# Mutating a nanobody against a Chitinimonas thioredoxin family protein

The surface this nanobody covers is a stretch of strands carrying hydrophobic side chains, bordered by acidic residues and a helix. It belongs to a thioredoxin family protein from Chitinimonas.

Target sequence: MTERVLLTLFGREYCGLCQQMREELHLLAPDLNLDVIWFDIDDDDAVEARYTEMVPVLTGLGDEVICFYHLDRYKLEAYLARQSLG

Starting nanobody: QVQLVESGGGLVQAGGSLRLSCTASGRPSSIHRWAWFRQAPGKEREFLATVFVSPGQTYYMDSVKGRFTISRDKGKNTVYLQMDSLKPEDTAVYYCTATDLAYPSSEYWGQGTQVTVSS

The two are predicted to dock like this:
Amino acid sequence: MTERVLLTLFGREYCGLCQQMREELHLLAPDLNLDVIWFDIDDDDAVEARYTEMVPVLTGLGDEVICFYHLDRYKLEAYLARQSLG
Amino acid sequence: QVQLVESGGGLVQAGGSLRLSCTASGRPSSIHRWAWFRQAPGKEREFLATVFVSPGQTYYMDSVKGRFTISRDKGKNTVYLQMDSLKPEDTAVYYCTATDLAYPSSEYWGQGTQVTVSS
Repeated sequence: MTERVLLTLFGREYCGLCQQMREELHLLAPDLNLDVIWFDIDDDDAVEARYTEMVPVLTGLGDEVICFYHLDRYKLEAYLARQSLG
Repeated sequence: QVQLVESGGGLVQAGGSLRLSCTASGRPSSIHRWAWFRQAPGKEREFLATVFVSPGQTYYMDSVKGRFTISRDKGKNTVYLQMDSLKPEDTAVYYCTATDLAYPSSEYWGQGTQVTVSS
């Protein structure tokens, strides 16, 4: 069984760029074998303080930032390639 | 600096249960996410489950969903993995990880604990 790659999207419900990236990731997830967790940064004061001016922020494990504001497919695919080698 | 120590591994019969523990020491004030991984001999490391500290949201890979439960002890900087209905295929070294907001792109890893499930 091929293991899915887990990503986290930090954002806010009433953030247009956040919902756009969320939708783009939903469409890509089957082809790229992704599981994307949505995290509303307003649910945690420390997370909010860290990401409030960066949302949407797409991260991998260890909160490695892949991209923010707009989905960057090249950076996403580069991250995924490093996971398969590791 | 945070250090993670896993415990609770061992030998168990198929169908049995084990509870793994992982405790953070040092200054773990900004851990926001815990996870469990495992690695069997000759196989790639496998993500199993994660929990966010707030609001406590959990996520499980399909291979363990319904059998494994990740949970936290709020007062002790401790995460658990309750493993039920164990199978020989679950035999592996199990690793705890934690992600610290103070050190982005840094994960802390434990040294691992061996779980062996006999048929």

Numbering runs sequentially along each chain, with no antibody scheme. Every structure and binding change here is a computational prediction, not an observation.

At the start, the binder's CDR2 loop lies over target Ile37, Phe39 and Asp43. CDR1 reaches Thr8 and Asp63, CDR3 meets the helix around Val47 and the loop at Gly62, and the framework touches Leu6 and Leu61. Each trial mutates the reference, the best design so far.

## Trial 1: Y59E and S106R

Is predicted binding better after Y59E and S106R, or not?

Result: Not. It's far worse. Binder Tyr59 in CDR2 rests on target Ile37, while Ser106 in CDR3 only grazes Gly62. The mutant has no reliable pose. Trading a ring for a negative charge near target Asp35 may hurt, but either mutation could be responsible.

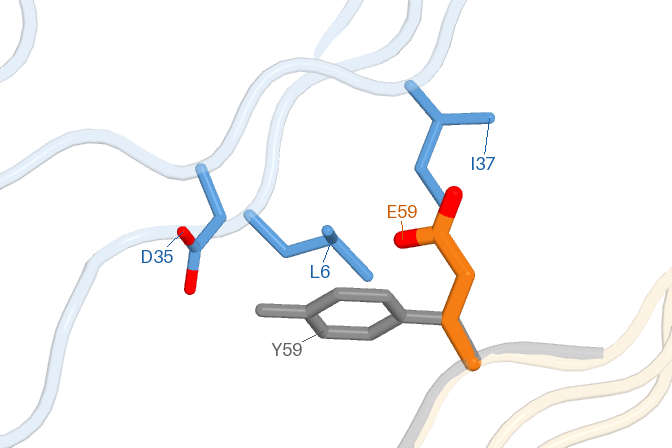
Y59E overlaid on the reference pose near target Leu6, Asp35 and Ile37, with the old side chain gray, the new one orange and target residues blue. In every panel, a dashed line is a polar contact in that particular model; a bond that most other predictions lack is treated as absent in the text.

## Trial 2: P55L

True or false: P55L makes the nanobody a weaker predicted binder.

Result: True, much weaker. Binder Pro55 in CDR2 sits against target Asp43, and with leucine no convincing complex forms. A larger, greasy side chain probably makes a poor neighbor for that carboxylate.

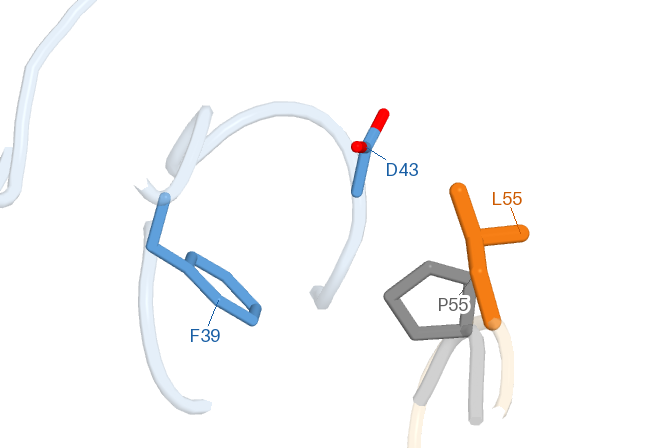
P55L beside target Phe39 and Asp43.

## Trial 3: F52Q and Y59K

What is the verdict on F52Q with Y59K: tighter, looser or the same?

Result: Far looser, in the prediction. Both CDR2 rings lean on target Ile37, and binder Phe52 also meets Phe39. Flexible polar replacements plausibly leave this hydrophobic patch poorly covered, and the pose becomes uncertain.

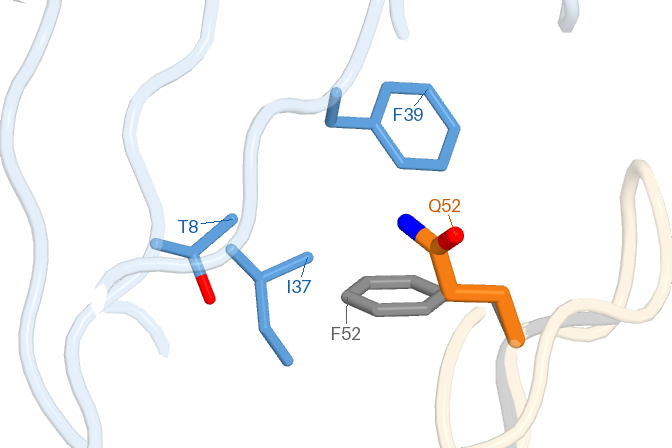
F52Q overlaid on the reference pose near target Thr8, Ile37 and Phe39.

## Trial 4: P55N

Does P55N improve predicted binding, or not?

Result: Yes, greatly. Binder Asn55 keeps proline's contact with target Asp43 and adds a hydrogen bond to it, something an amide can donate and proline cannot. Binder Gln57 also gains a hydrogen bond to the backbone of target Trp38, although CDR3 loses some packing against Ala46 and Arg50. This becomes the reference.

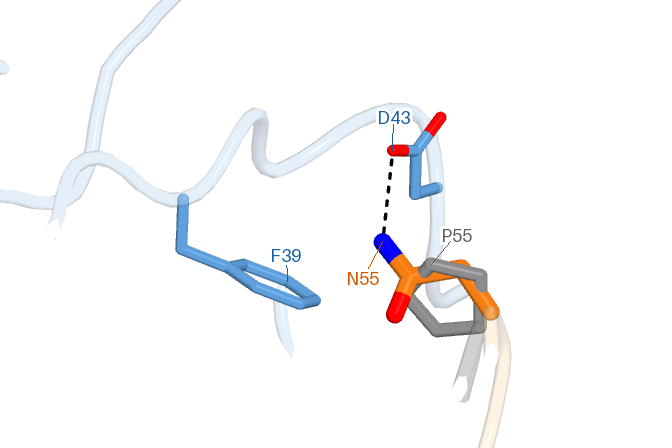
P55N beside target Phe39 and Asp43.

## Trial 5: N55S

True or false: N55S weakens predicted binding.

Result: True, by a wide margin. Serine replaces the binder asparagine bonded to target Asp43, and the complex no longer settles. Polarity alone seems insufficient, perhaps because serine lacks the reach.

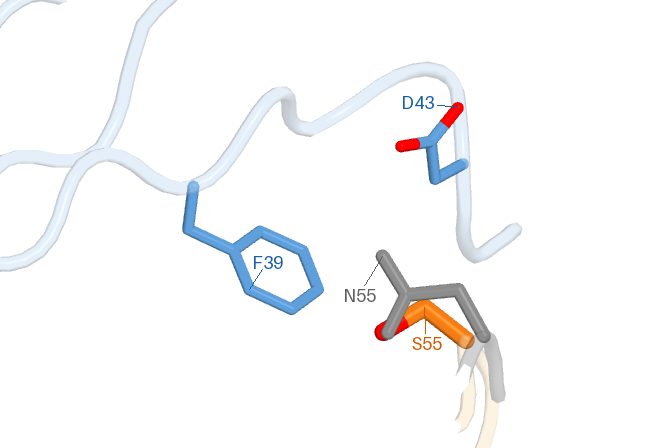
N55S beside target Phe39 and Asp43.

## Trial 6: F52L

Is binding tighter, looser or the same with F52L?

Result: Much looser, as modelled, with no dependable pose. Leucine is still hydrophobic, so the broad, flat ring of binder Phe52 may be what allows it to span target Ile37 and Phe39.

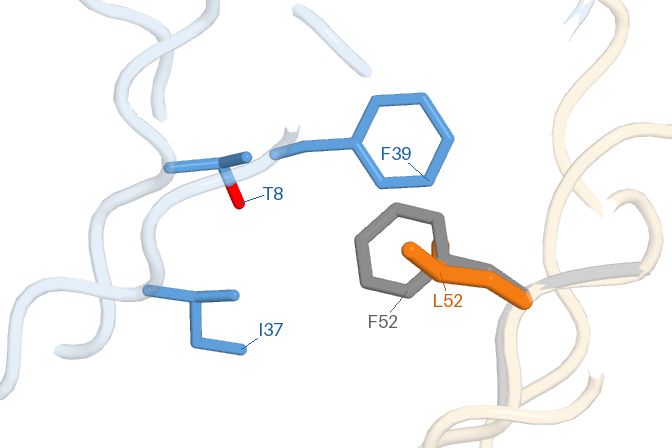
F52L overlaid on the reference pose near target Thr8, Ile37 and Phe39.

## Trial 7: Y59R

Is predicted binding better after Y59R, or not?

Result: Not. It's worse. In the current reference, binder Tyr59 lies against target Leu6, Asp35 and Ile37 and hydrogen bonds to Asp35. Arginine forms a salt bridge with Asp35 and still touches Ile37, but loses Leu6. The charge pair apparently cannot replace the ring's wider packing.

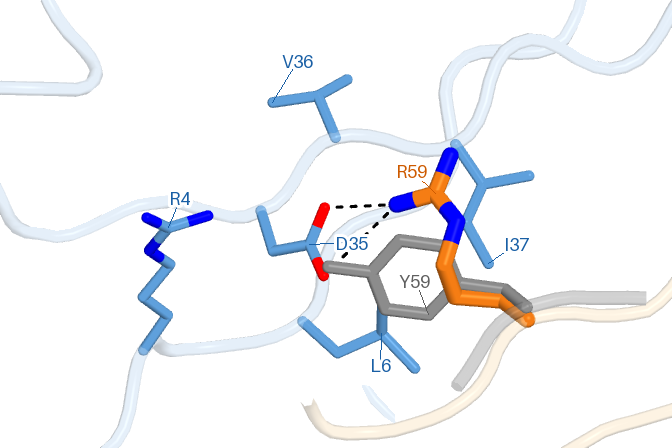
Y59R among target Arg4, Leu6, Asp35, Val36 and Ile37.

## Trial 8: S54T and Y59I

True or false: S54T with Y59I gives a weaker predicted binder.

Result: True, far weaker, and its placement is unresolved. Binder Ser54 in CDR2 hydrogen bonds to the backbone of target Asp43 and nestles against Asp44. Threonine's extra methyl may crowd that spot, while isoleucine at 59 cannot bond to Asp35. The two effects cannot be separated.

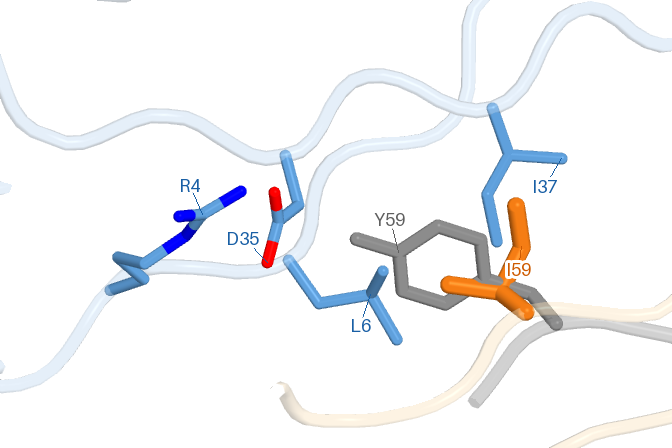
Y59I among target Arg4, Leu6, Asp35 and Ile37.

## Trial 9: V53L and L101V

What is the verdict on V53L with L101V: tighter, looser or the same?

Result: Tighter, by prediction. Binder position 53 in CDR2 makes no lasting target contact either way. In CDR3, Leu101 touches target Val47 and bonds through its backbone to Arg50. Val101 loses that bond but packs against Ala46, Val47 and Arg50, and binder Ser105 gains a backbone hydrogen bond with Gly62. The shorter side chain may fit the helix more snugly, though V53L could contribute indirectly. Both enter the reference.

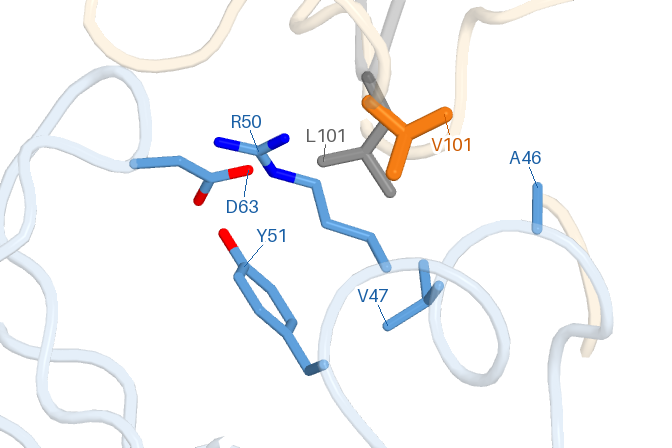
L101V among target Ala46, Val47, Arg50, Tyr51 and Asp63.

## Trial 10: Y59K and S106E

Do Y59K and S106E improve predicted binding, or not?

Result: No, it is far worse, with no credible complex. Lysine could in principle pair with target Asp35, but it gives up binder Tyr59's ring over Leu6 and Ile37. Glu106 adds negative charge near target Gly62 and the acidic Asp63, which may also cost something.

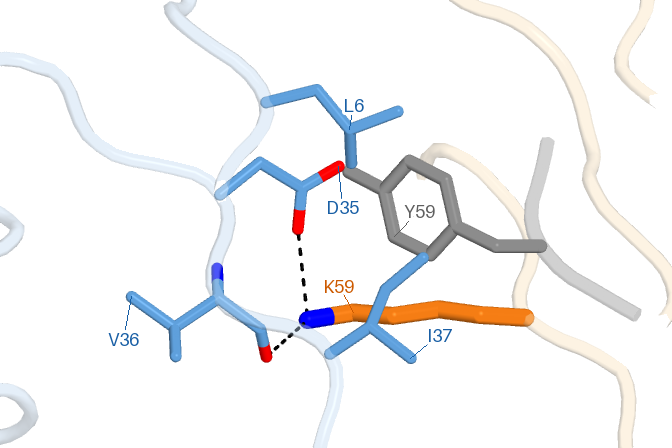
Y59K among target Leu6, Asp35, Val36 and Ile37.

## Trial 11: V101Q

True or false: V101Q weakens predicted binding.

Result: True, severely. Binder Val101 tucks against target Ala46, Val47 and Arg50, and with glutamine the pose is undefined. A longer, polar side chain likely fits poorly on this largely hydrophobic part of the helix.

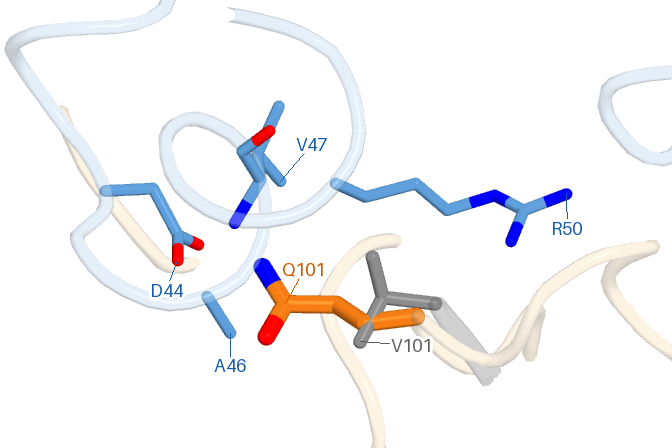
V101Q overlaid on the reference pose near target Asp44, Ala46, Val47 and Arg50.

## Trial 12: T99S and P104L

Is binding tighter, looser or the same with T99S and P104L?

Result: About the same, as computed. In CDR3, binder Thr99 packs against target Gly62 and Asp63, whereas serine just brushes Asp63. Leu104 keeps proline's contact with Arg50 but not Asp63, and the bond between binder Ser105 and Gly62 disappears. These contacts seem to matter little, and the reference stays.

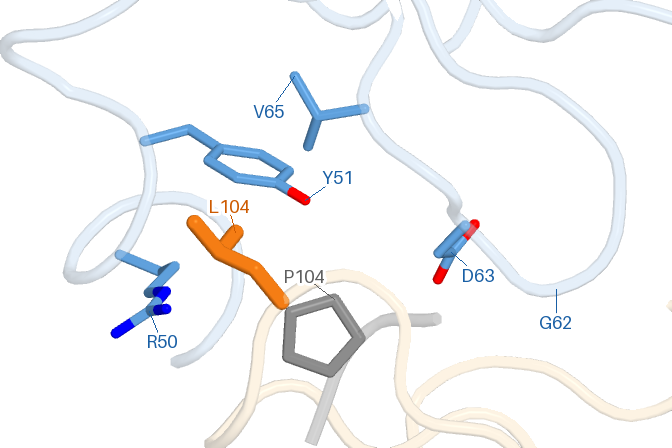
P104L among target Arg50, Tyr51, Gly62, Asp63 and Val65.

## Trial 13: R33F and E107D

Is predicted binding better after R33F and E107D, or not?

Result: Not. It's much worse, and no pose is trustworthy. Binder Arg33 in CDR1 hydrogen bonds to target Thr8 and forms a salt bridge with Asp63. Phenylalanine can do neither, a plausible cause, but shortening Glu107 in CDR3 may also disturb its contact with target Gly62.

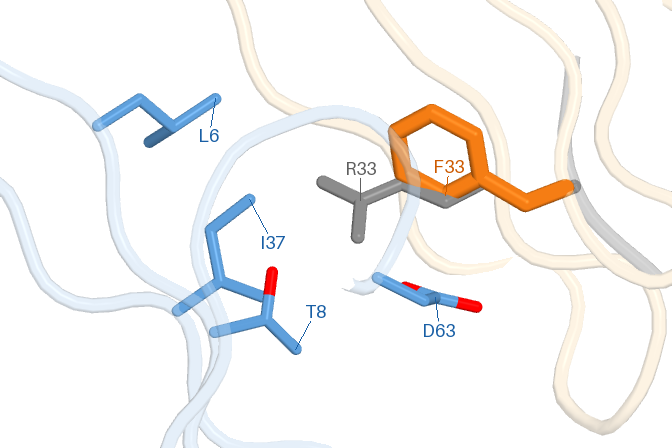
R33F overlaid on the reference pose near target Leu6, Thr8, Ile37 and Asp63.

## Trial 14: T50I and S54Q

True or false: T50I with S54Q gives a weaker predicted binder.

Result: True, far weaker. Binder position 50 in CDR2 only skims target Ile37, before and after. Gln54 still touches Asp44 but loses serine's hydrogen bond to the Asp43 backbone. Binder Phe37 also lets go of target Leu61, and Ser105 of Gly62, suggesting that the added bulk shifts the whole fit.

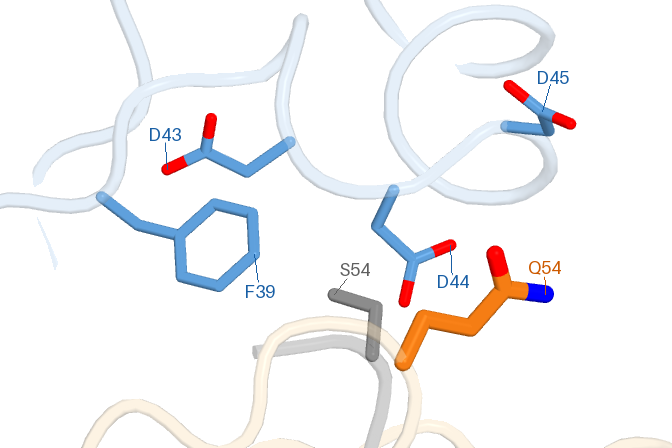
S54Q among target Phe39, Asp43, Asp44 and Asp45.

## Trial 15: T99V and S106V

What is the verdict on T99V with S106V: tighter, looser or the same?

Result: Tighter, in the model. Binder Val99, similar in shape to threonine, keeps its contacts with target Gly62 and Asp63, while Val106 makes no steady contact. Binder Ala102 gains a backbone hydrogen bond to target Arg50 as Ser105 loses its bond to Gly62. CDR3 may be settling differently, but the contacts don't clearly explain the gain. Both mutations join the reference.

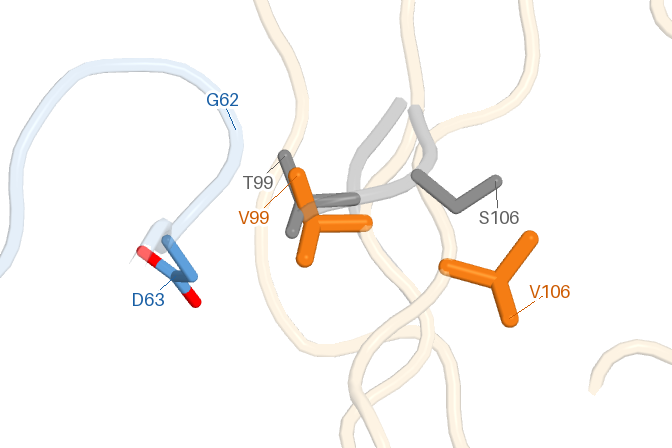
T99V and S106V near target Gly62 and Asp63.

## Trial 16: R33W and Y59L

Do R33W and Y59L improve predicted binding, or not?

Result: No, it is far worse, and the binder finds no clear position. Tryptophan lacks binder Arg33's charge for target Asp63, and leucine lacks Tyr59's hydroxyl for Asp35. Either loss could be enough.

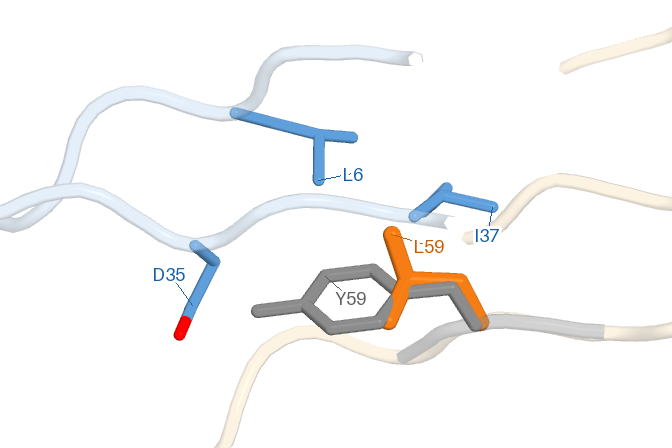
Y59L overlaid on the reference pose near target Leu6, Asp35 and Ile37.

## Trial 17: F52I and V101M

True or false: F52I with V101M weakens predicted binding.

Result: True, greatly, leaving the pose in doubt. Isoleucine removes the binder's ring from target Ile37 and Phe39, echoing F52L. Methionine may be too long for valine's place against Ala46, Val47 and Arg50, but it is not tested alone.

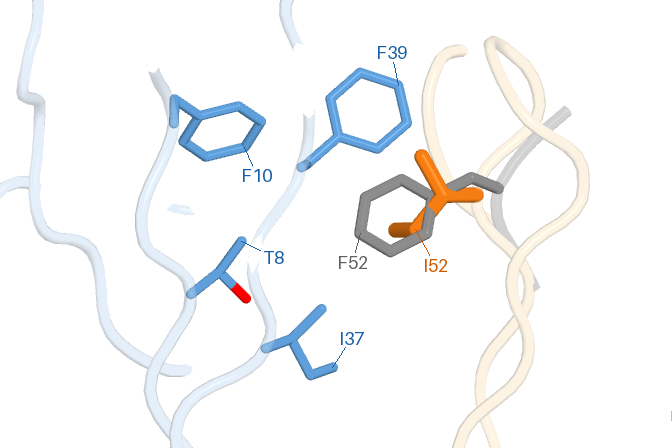
F52I overlaid on the reference pose near target Thr8, Phe10, Ile37 and Phe39.

## Trial 18: Y59F

Is binding tighter, looser or the same with Y59F?

Result: Far looser, by prediction, with no convincing pose. Phenylalanine keeps the ring that meets target Leu6 and Ile37 and drops only the hydroxyl. That points to binder Tyr59's hydrogen bond with Asp35 as important, and fits the milder loss with arginine, which still engages Asp35.

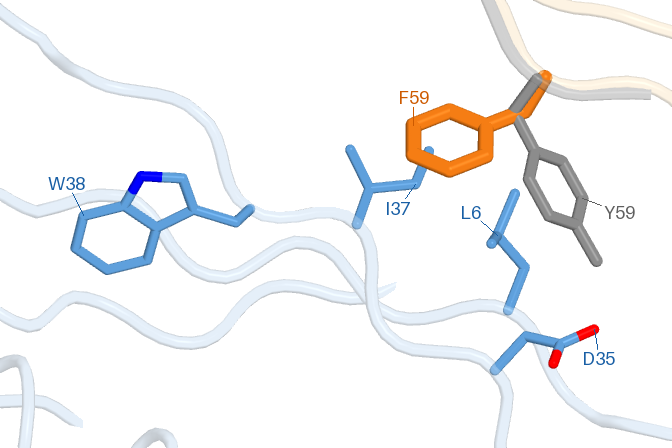
Y59F overlaid on the reference pose near target Leu6, Asp35, Ile37 and Trp38.

## The final design

The best design comes from trial 15 and carries V53L, P55N, T99V, L101V and S106V. It is predicted to bind far better than the start, with a confidently modelled interface.

Final nanobody: QVQLVESGGGLVQAGGSLRLSCTASGRPSSIHRWAWFRQAPGKEREFLATVFLSNGQTYYMDSVKGRFTISRDKGKNTVYLQMDSLKPEDTAVYYCTAVDVAYPSVEYWGQGTQVTVSS

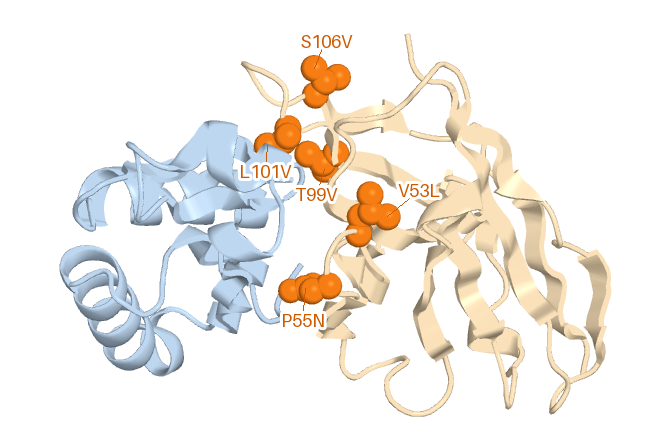
The final complex, with the target pale blue, the binder pale orange and side chains that differ from the start as orange spheres.

## What this target wants

The predictions favor a CDR2 that pairs aromatic packing with well-placed hydrogen bonds. Binder Phe52 covers target Ile37 and Phe39, while Tyr59 supplies both a ring for Leu6 and Ile37 and a hydroxyl for Asp35. At target Asp43, they favor asparagine at binder position 55 and, less certainly, a small serine at 54.

Against the target's helix, they favor a compact hydrophobic residue such as valine at binder position 101. Binder Arg33 looks worth keeping for target Thr8 and Asp63, although it only changes alongside other mutations. Binder positions 99 and 104 appear more tolerant.

The changes to avoid, by these predictions, are removing the ring at binder position 52, replacing Tyr59, putting leucine or serine at 55, and placing a long polar side chain at 101.